A binder for this site on bacterial mannose-6-phosphate isomerase has an awkward surface to cover. The site is mostly loops, where greasy tryptophan, phenylalanine and valine side chains lie among charged groups and exposed backbone. Covering the greasy parts releases water, but any polar group buried along the way needs a new partner.

The target's sequence is: MIRWEAALPLPWPCGDLHRATCERSLLLPAGCHRIRSGERWSSVSESQNDKVNLAEKLQQFTECWSPRIVGELNGQHVKLAKLEGEFVWHHHEREDELFLVLQGHLSIHLRDRIVELDEGEFFIVPRGVEHKPVTEAETHVLLLEPTSTLNTGNVRNDRTVDVPRRL

The starting design, a 77-residue minibinder with four helices, is: QREREERRRRNQEAKFFWALNQMAQGDPELQEALYNLMQQGLPPEEVRRELRRILEKRFDEENVESLLRMFDRVISQ

Backbone model:
């Protein structure tokens, strides 16, 4: 019998009292706090205050469907992702979502039309609007999405799974 | 060749879980149902059946079938 907890990442939030232990361990995630370098310790601002070269960041990973966090602003992550093929229909009830094409071509299917995006173009999917991203070949995108790790209770420390990594 | 097969496997797994995450975002009841399903240690065929039952309450047949095809690719490895 295959135990799905070990094979399946669990990025969604823990909302009950039993998950309160996850919140207690948020202060000790590897690499995200407790910088002891005294003189140069700057919260997250020093590492996130430099320019970001998107081409350089895209060269640091090859995995598709595995977004990487490259910045954060106003409670949202700036993510890079490599997409290939057809996704699922979904929507976000409370958040708009930006898709910017960096390389390739992205078709965003809406229920009433298709938005075609070439390199250098973006589309903001309004909250509540169902959409399905579709590509014919590997397509590189920048996403602007809420910091779901904070909204999901951040289970990263209690479960070593494939959650978005910061680059 | 081995590295290409492992990358394809990881990509298929990543796609499945990202799809689940996106479908469940902002829906605490769905998130809890999926979490509870994964804790039960069911065989893959029973997981598939329960995924369908959970998802069809919230998504149309086309979307449920798309996710289940992703699941099938993951478990066939």
């Amino acid at each position: 019998m295959i135990r799905w907890e070990a094979a399946l990442p669990l990025p969604w939030p823990c909302g009950d009292l039993h998950r309160a232990t996850c919140e207690r361990s948020l202060l000790l995630p590897a690499g995200c706090h407790r910088i002891r370098s005294g003189e140069r310790w700057s919260s997250v601002s020093e590492s996130q205050n430099d320019k970001v070269n998107l081409a350089e960041k895209l060269q640091q990973f090859t995995e598709c469907w595995s977004p990487r966090i490259v910045g954060e602003l106003n409670g949202q992550h700036v993510k890079l992702a490599k997409l290939e093929g057809e996704f699922v229909w979904h929507h976000h009830e409370r958040e708009d979502e930006l898709f910017l094409v960096l390389q390739g071509h992205l078709s965003i299917h809406l229920r009433d039309r298709i938005v075609e995006l070439d390199e250098g173009e973006f589309f903001i999917v309004p909250r509540g609007v169902e959409h399905k991203p579709v590509t014919e070949a590997e397509t590189h995108v920048l996403l602007l999405e809420p910091t779901s790790t904070l909204n999901t209770g951040n289970v990263r420390n209690d479960r070593t799974v494939d959650v978005p990594r910061r680059l | 060749q081995r590295e290409r097969e492992e990358r394809r496997r990881r990509n298929q797994e990543a796609k499945f879980f990202w799809a689940l995450n996106q479908m469940a975002q902002g829906d605490p009841e769905l998130q809890e149902a999926l979490y509870n399903l994964m804790q039960q240690g069911l065989p893959p065929e029973e997981v598939r059946r329960e995924l369908r039952r959970i998802l069809e309450k919230r998504f149309d047949e086309e979307n449920v079938e798309s996710l289940l095809r992703m699941f099938d690719r993951v478990i066939s490895q």

Each trial alters the best design so far, the baseline, and is judged against it. All structures and binding outcomes here are computed predictions, and none is measured.

What does M38L do? The binder's Met38, in helix 2, rests against the target's Trp4 and Leu8. With leucine there, the design is expected to be a much weaker binder, and it has no reliable predicted placement on the target. Both side chains are hydrophobic, so shape may be the issue: branched leucine may not fit where slender, flexible methionine does.

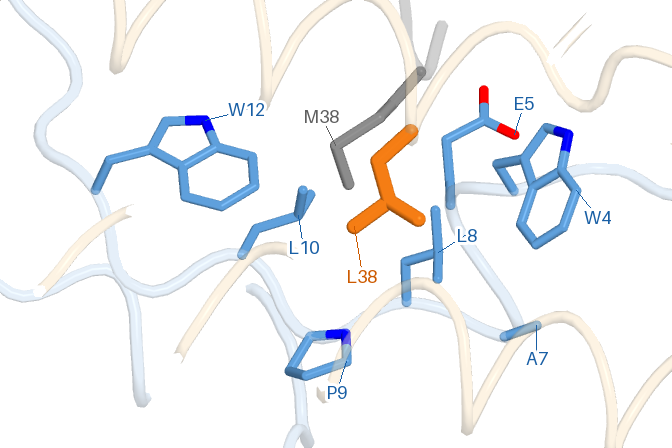
M38L laid onto the earlier design's pose near the target's Trp4 and Leu8, with the old side chain gray, the new one orange and target residues blue. Throughout, dashed lines are the polar contacts of just the one model drawn; the discussion ignores those that don't recur across predictions.

How does N21S fare? Asn21, in the binder's helix 1, has no consistent contact with the target. The variant is expected to be a far weaker binder, again without a dependable pose. The contacts offer no explanation.

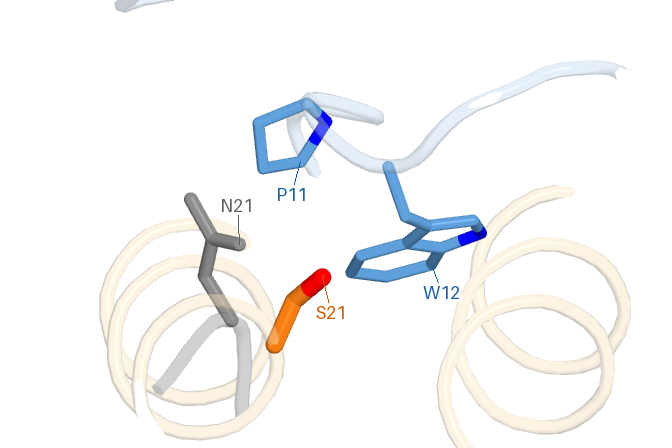
N21S overlaid on the earlier pose, beside the target's Pro11 and Trp12.

What comes of K15Q? The binder's Lys15, in helix 1, lies against the target's Trp65 and hydrogen-bonds to the backbone of its Glu86. A stronger binder is expected, and this becomes the baseline. Glutamine keeps both interactions, so they evidently need no positive charge. The binder also repositions, giving up contacts from its Tyr35 to the target's Leu10 and from its Met70 to the target's Val88. Its Glu62 no longer sits close to the target's Glu86, and relief of that repulsion may contribute to the gain.

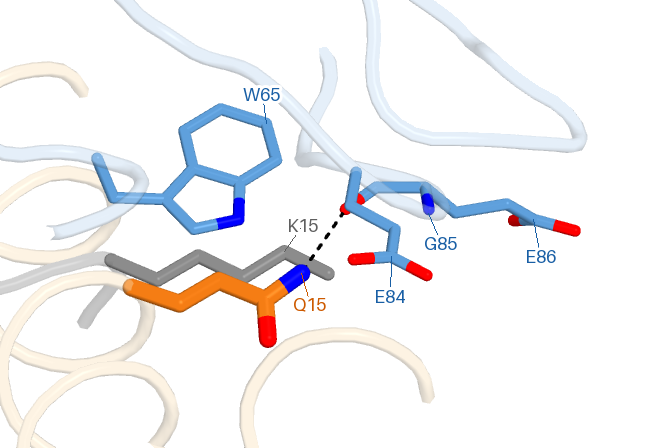
K15Q with the target's Trp65, Glu84, Gly85 and Glu86.

What about Q31N? In this baseline the binder's Gln31, in helix 2, touches the target's Asn154 and Val155 and hydrogen-bonds to the latter's backbone. The shorter amide is expected to leave binding about the same, so Gln31 stays. Asn31 finds no regular partner and the binder settles differently, which suggests those contacts are worth little.

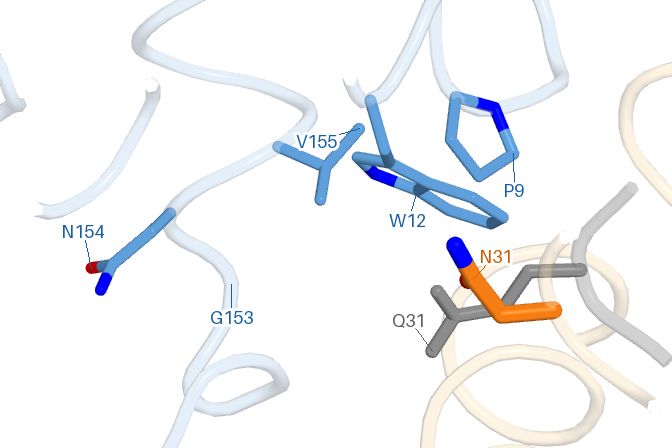
Q31N near the target's Trp12, Asn154 and Val155.

How does the design respond to A19M/L20S/A24R/E62P? In the binder's helix 1, Ala19 nestles against the target's Phe87 and Val88, while Leu20 and Ala24 have no regular target partners. Its Glu62, in helix 4, hydrogen-bonds to the target's Trp89 and forms salt bridges with Arg111 and Lys132 there. The result is expected to be a much weaker binder, with no trustworthy pose. Methionine may crowd the space that alanine fills, and proline removes a paired charge and can disrupt a helix, but the four replacements cannot be separated.

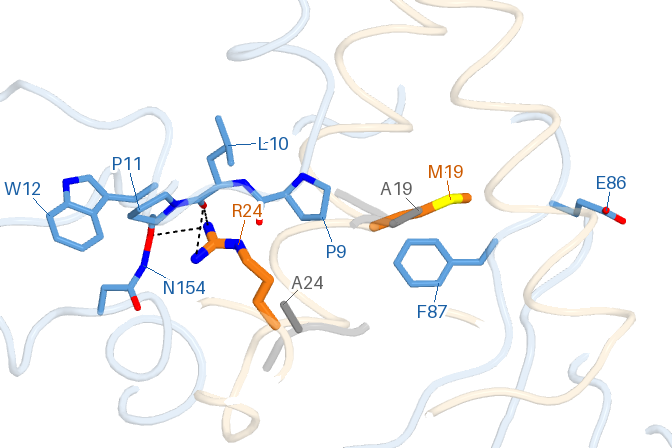
A19M and A24R, with target residues including Leu10, Trp12, Glu86 and Phe87.

What follows from Y35A/V47F/S66I? The binder's Tyr35, in helix 2, only grazes the target's Leu8 and Asn157. Its Val47, in helix 3, meets the target's Trp4, and its Ser66, in helix 4, brushes the target's Glu86, Phe87 and Val88. This combination is expected to be a stronger binder, and all three replacements enter the baseline.

Ala35 makes no lasting contact, Phe47 sets an aromatic ring against the target's Trp4, and Ile66 sits firmly against the target's Glu86 and Val88. In the adjusted pose, the binder's Gln31 reaches the target's Trp12, while its Phe17 leaves the target's Ala7 and its Met38 leaves the target's Leu8. Fuller hydrophobic coverage is a plausible reason, though no single replacement can claim it.

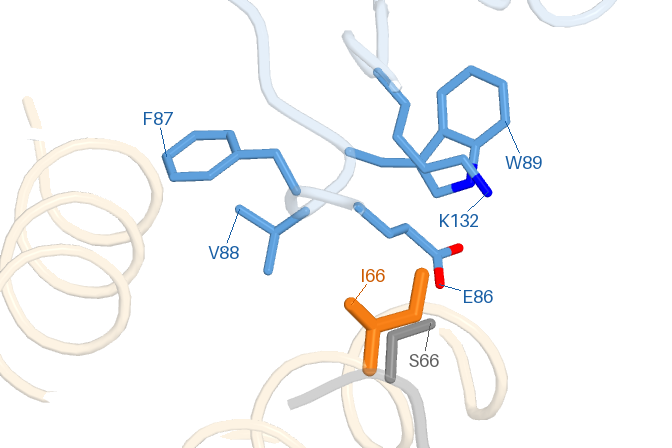
S66I beside the target's Glu86, Phe87 and Val88.

Where does R7M/L34M/N63S/Q77A lead? The binder's Arg7, in helix 1, touches the target's Thr62, and its Leu34, in helix 2, touches the target's Trp12. Its Asn63, in helix 4, lies against the target's Val88 and Trp89 and hydrogen-bonds to the Trp89 backbone. The binder's terminal Gln77 has no settled partner. The prediction is for a far weaker binder.

Met7 moves to the target's Glu63, Met34 stays on the target's Trp12, and Ala77 remains unengaged. Ser63 merely skims the target's Trp89 and Arg111, without the backbone hydrogen bond. That loss is a reasonable suspect, and new contacts from the binder's Glu62 and Met70 to the target's Trp89 and Val88, respectively, do not rescue the design.

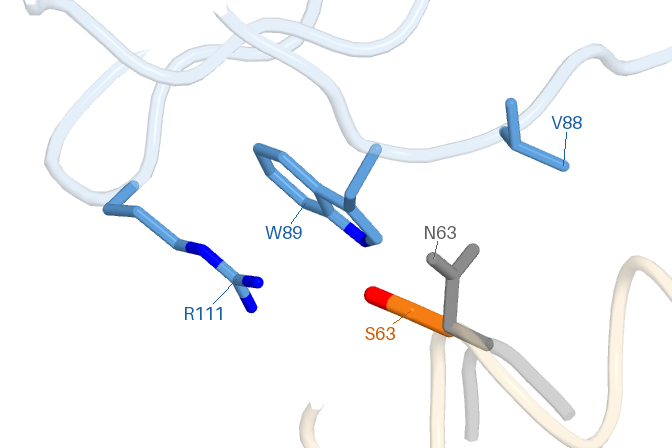
N63S with the target's Val88, Trp89 and Arg111.

What is the effect of A14S/I66V/F71L? The binder's Ala14, in helix 1, touches the target's Trp65. In helix 4, its Ile66 covers the target's Glu86 and Val88, and its Phe71 meets the target's Trp4. The variant is expected to be a weaker binder. All three new side chains keep the same partners, but the binder's Glu62 loses its hydrogen bond to the target's Trp89 and its salt bridge to the target's Arg111. Smaller side chains in helix 4 may support those polar contacts less well.

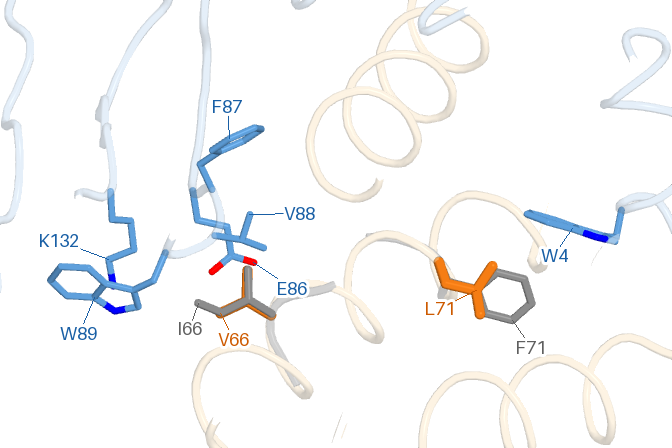
I66V and F71L among the target's Trp4, Glu86, Val88 and Trp89.

What happens with N21Q? The binder's Asn21 now lightly touches the target's Pro11, Trp12 and Val161. Predicted binding is essentially unchanged, and the baseline stands. Gln21 grazes the target's Leu150. Elsewhere, the binder's Glu13 gains contact and a backbone hydrogen bond with the target's Ala6, and its Phe17 reaches the target's Leu10, with no net benefit. Position 21 may prefer an amide to serine, although serine was tried on an earlier baseline.

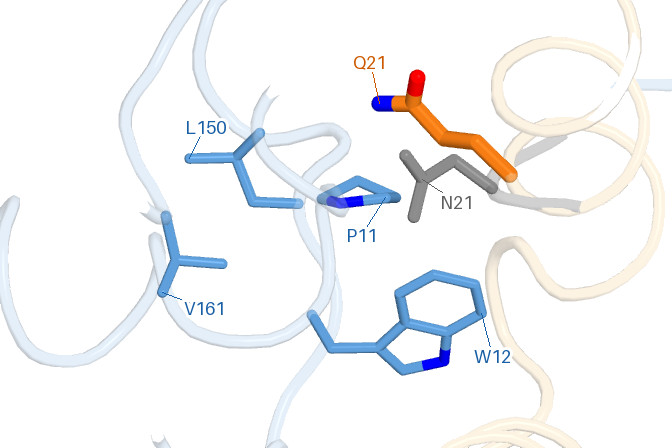
N21Q near the target's Pro11, Trp12, Leu150 and Val161.

How does A19Y/M23V/M70F/F71Y turn out? The binder's Ala19, Met23 and Met70 together cover the target's Phe87 and Val88, and its Phe71 rests on the target's Trp4. This design is expected to be a much weaker binder.

Tyr19 contacts the target's Trp65, Glu86 and Phe87 and hydrogen-bonds to the Glu86 backbone, while Val23 meets the target's Phe87 and Val88. However, Phe70 has only glancing contacts and Tyr71 no persistent ones. The binder moves, picking up some contacts elsewhere, but its Asn11 lets go of the target's Cys64 and its Ala14 of the target's Trp65. The added bulk may lever helix 1 out of its seat.

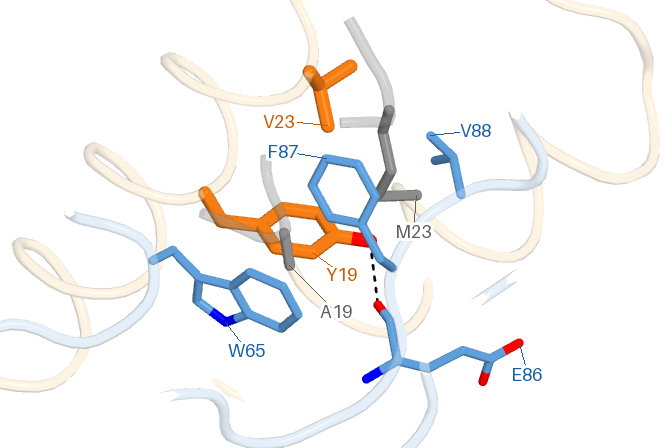
A19Y and M23V with the target's Trp65, Glu86, Phe87 and Val88.

What does R7Y/F17L/N21R/F71Y bring? In the binder's helix 1, Arg7 touches the target's Thr62, Phe17 lies on the target's Leu8, and Asn21 skims the target's Pro11, Trp12 and Val161. The binder's Phe71 meets the target's Trp4. A far weaker binder is expected, and no convincing pose emerges. Tyr71 appears in both this setback and the previous one, so its hydroxyl may suit the nonpolar contact poorly, but it is never tested alone.

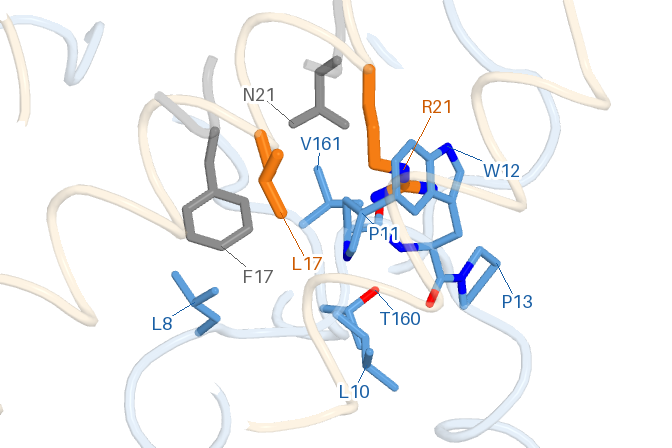
N21R and F17L laid onto the earlier pose, near the target's Leu8, Pro11, Trp12 and Val161.

And R7Q/A35M/D60I/M70N? The binder's Arg7 contacts the target's Thr62, and its Ala35 has no regular partner. Its Asp60, in a loop, forms a salt bridge with the target's Arg111, and its Met70 lies against the target's Phe87. This too is expected to be a much weaker binder, with its placement unresolved. Isoleucine cannot pair with a charge, and polar asparagine is a poor match for a phenyl ring, so either could contribute.

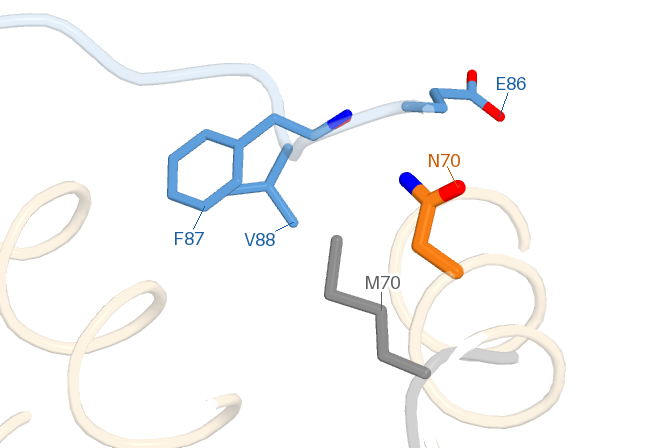
M70N overlaid on the earlier pose, with the target's Glu86, Phe87 and Val88.

What do we get from N11S/A14N/F17L/Q22A, all in the binder's helix 1? Asn11 touches the target's Cys64 and hydrogen-bonds to its backbone, Ala14 meets the target's Trp65, and Phe17 the target's Leu8. Gln22 rests against the target's Phe87 and His90 and hydrogen-bonds to its His92. The design is expected to be a stronger binder, and the whole set joins the baseline.

Ser11 preserves the Cys64 interactions, and Asn14 adds its own hydrogen bond to that backbone while staying on Trp65. Leu17 still meets Leu8, and Ala22 keeps Phe87 and His90 but gives up the His92 bond. The binder's Arg10 also gains a salt bridge with the target's Glu63. A closer polar match along this loop may explain the gain. The result also suggests that Leu17 was not by itself the problem in its earlier combination.

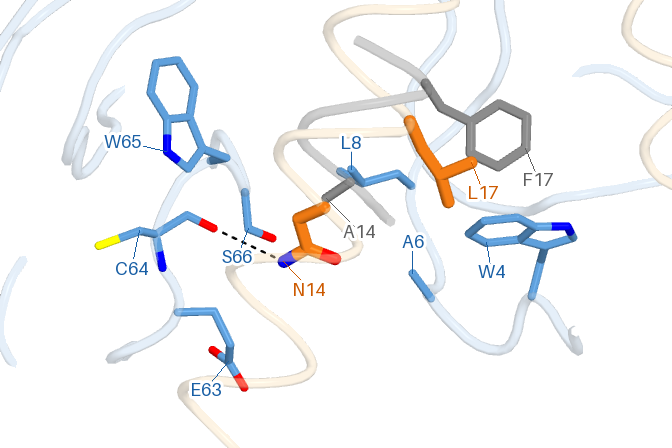
A14N and F17L beside the target's Leu8, Glu63, Cys64 and Trp65.

What does N14F do? The binder's Asn14 hydrogen-bonds to the target's Cys64 backbone and touches its Trp65. The variant is expected to bind about as well as the baseline, so asparagine is retained. Phe14 spreads over the target's Glu63, Trp65 and Ser66. The wider contact may offset the lost hydrogen bond, which is evidently dispensable.

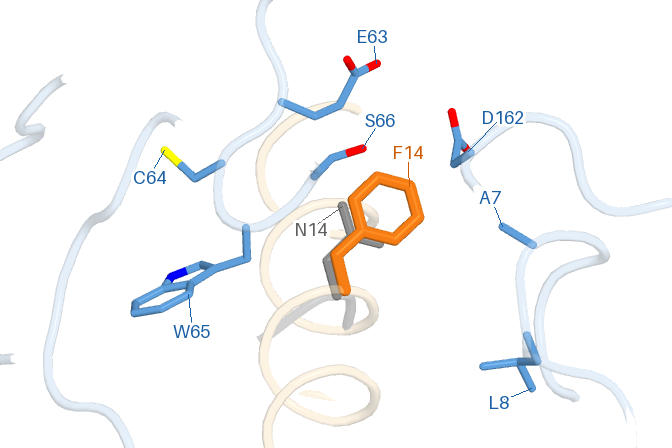
N14F with the target's Glu63, Cys64, Trp65 and Ser66.

How about S11L? The binder's Ser11 also hydrogen-bonds to the target's Cys64 backbone and touches that residue. With leucine, a weaker binder is expected. Leu11 contacts the target's Cys64, Trp65 and Glu84 but cannot make the side-chain hydrogen bond, and the binder's Gln31 loses the target's Trp12. Since both asparagine and serine supply that bond, polarity probably matters more here than extra surface.

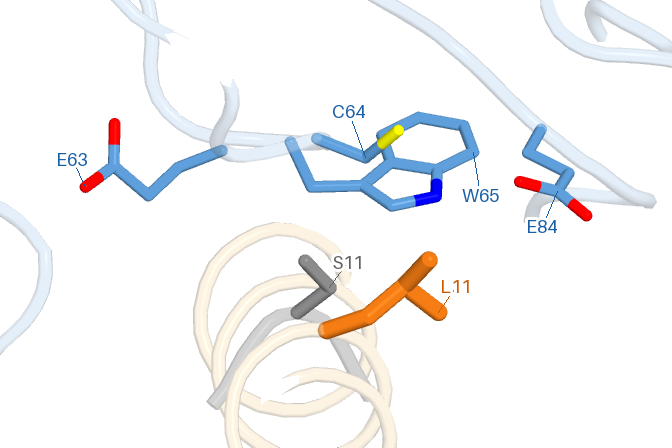
S11L among the target's Glu63, Cys64, Trp65 and Glu84.

What results from E13Y/Q31K/L42Q/N63F? The binder's Glu13, in helix 1, lies against the target's Trp4 and Ala6 and hydrogen-bonds to its Glu5 backbone. The binder's Gln31 touches the target's Trp12, its loop residue Leu42 grazes the target's Met1 and Ile2, and its Asn63 contacts the target's Trp89 and bonds to that backbone. The variant is expected to be a far weaker binder and lacks a credible pose. Replacing two backbone-bonding side chains with bulky rings is a possible cause, though none of the four is isolated.

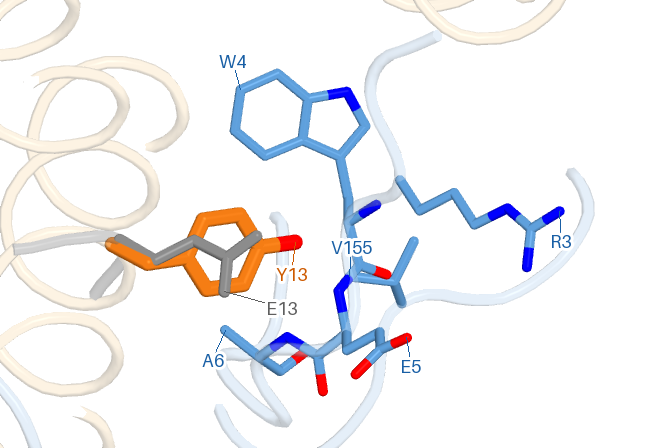
E13Y laid onto the earlier pose, near the target's Trp4, Glu5 and Ala6.

The best design overall carries K15Q, Y35A/V47F/S66I and N11S/A14N/F17L/Q22A. It is expected to be a much stronger binder than the starting design, and its interface is predicted with confidence.

Its sequence is: QREREERRRRSQENQFLWALNAMAQGDPELQEALANLMQQGLPPEEFRRELRRILEKRFDEENVEILLRMFDRVISQ

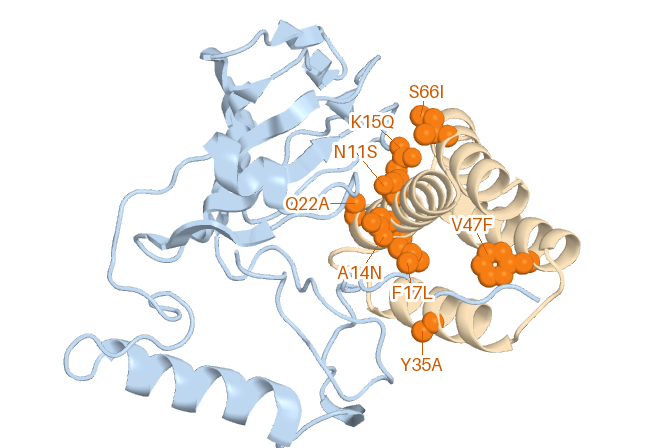
The whole final complex, with the target pale blue, the binder pale orange and side chains that differ from the start shown as orange spheres.

The predictions favor a hydrophobic center built around the binder's Trp18, which is never varied and meets the target's Trp65, Pro67, Ala81, Leu83, Phe87 and Leu143. Beside it, small alanines at binder positions 19 and 22 and nonpolar Met23, Ile66, Leu67 and Met70 cover the target's Phe87 and Val88. The target's Trp4 gathers another cluster, made of the binder's Phe16, Met38, Phe47 and Phe71.

Around these patches, the predictions favor polar side chains that meet the target's backbone: the binder's Ser11 at Cys64, Glu13 at Glu5, Gln15 at Glu86 and Asn63 at Trp89. Binder position 14 accepts either asparagine or phenylalanine. Charges are paired too, with the binder's Asp60 and Glu62 facing the target's Arg111 and Lys132, and its Arg10 and Arg69 facing the target's Glu63 and Glu86.

The clearest things to avoid, each predicted to weaken binding on its own, are leucine at binder positions 11 or 38 and serine at 21. Evidence from combined replacements is less certain, but it argues against bulk at 19, tyrosine at 71, and giving up Arg7, Asn63, Met70 or the acids at 60 and 62.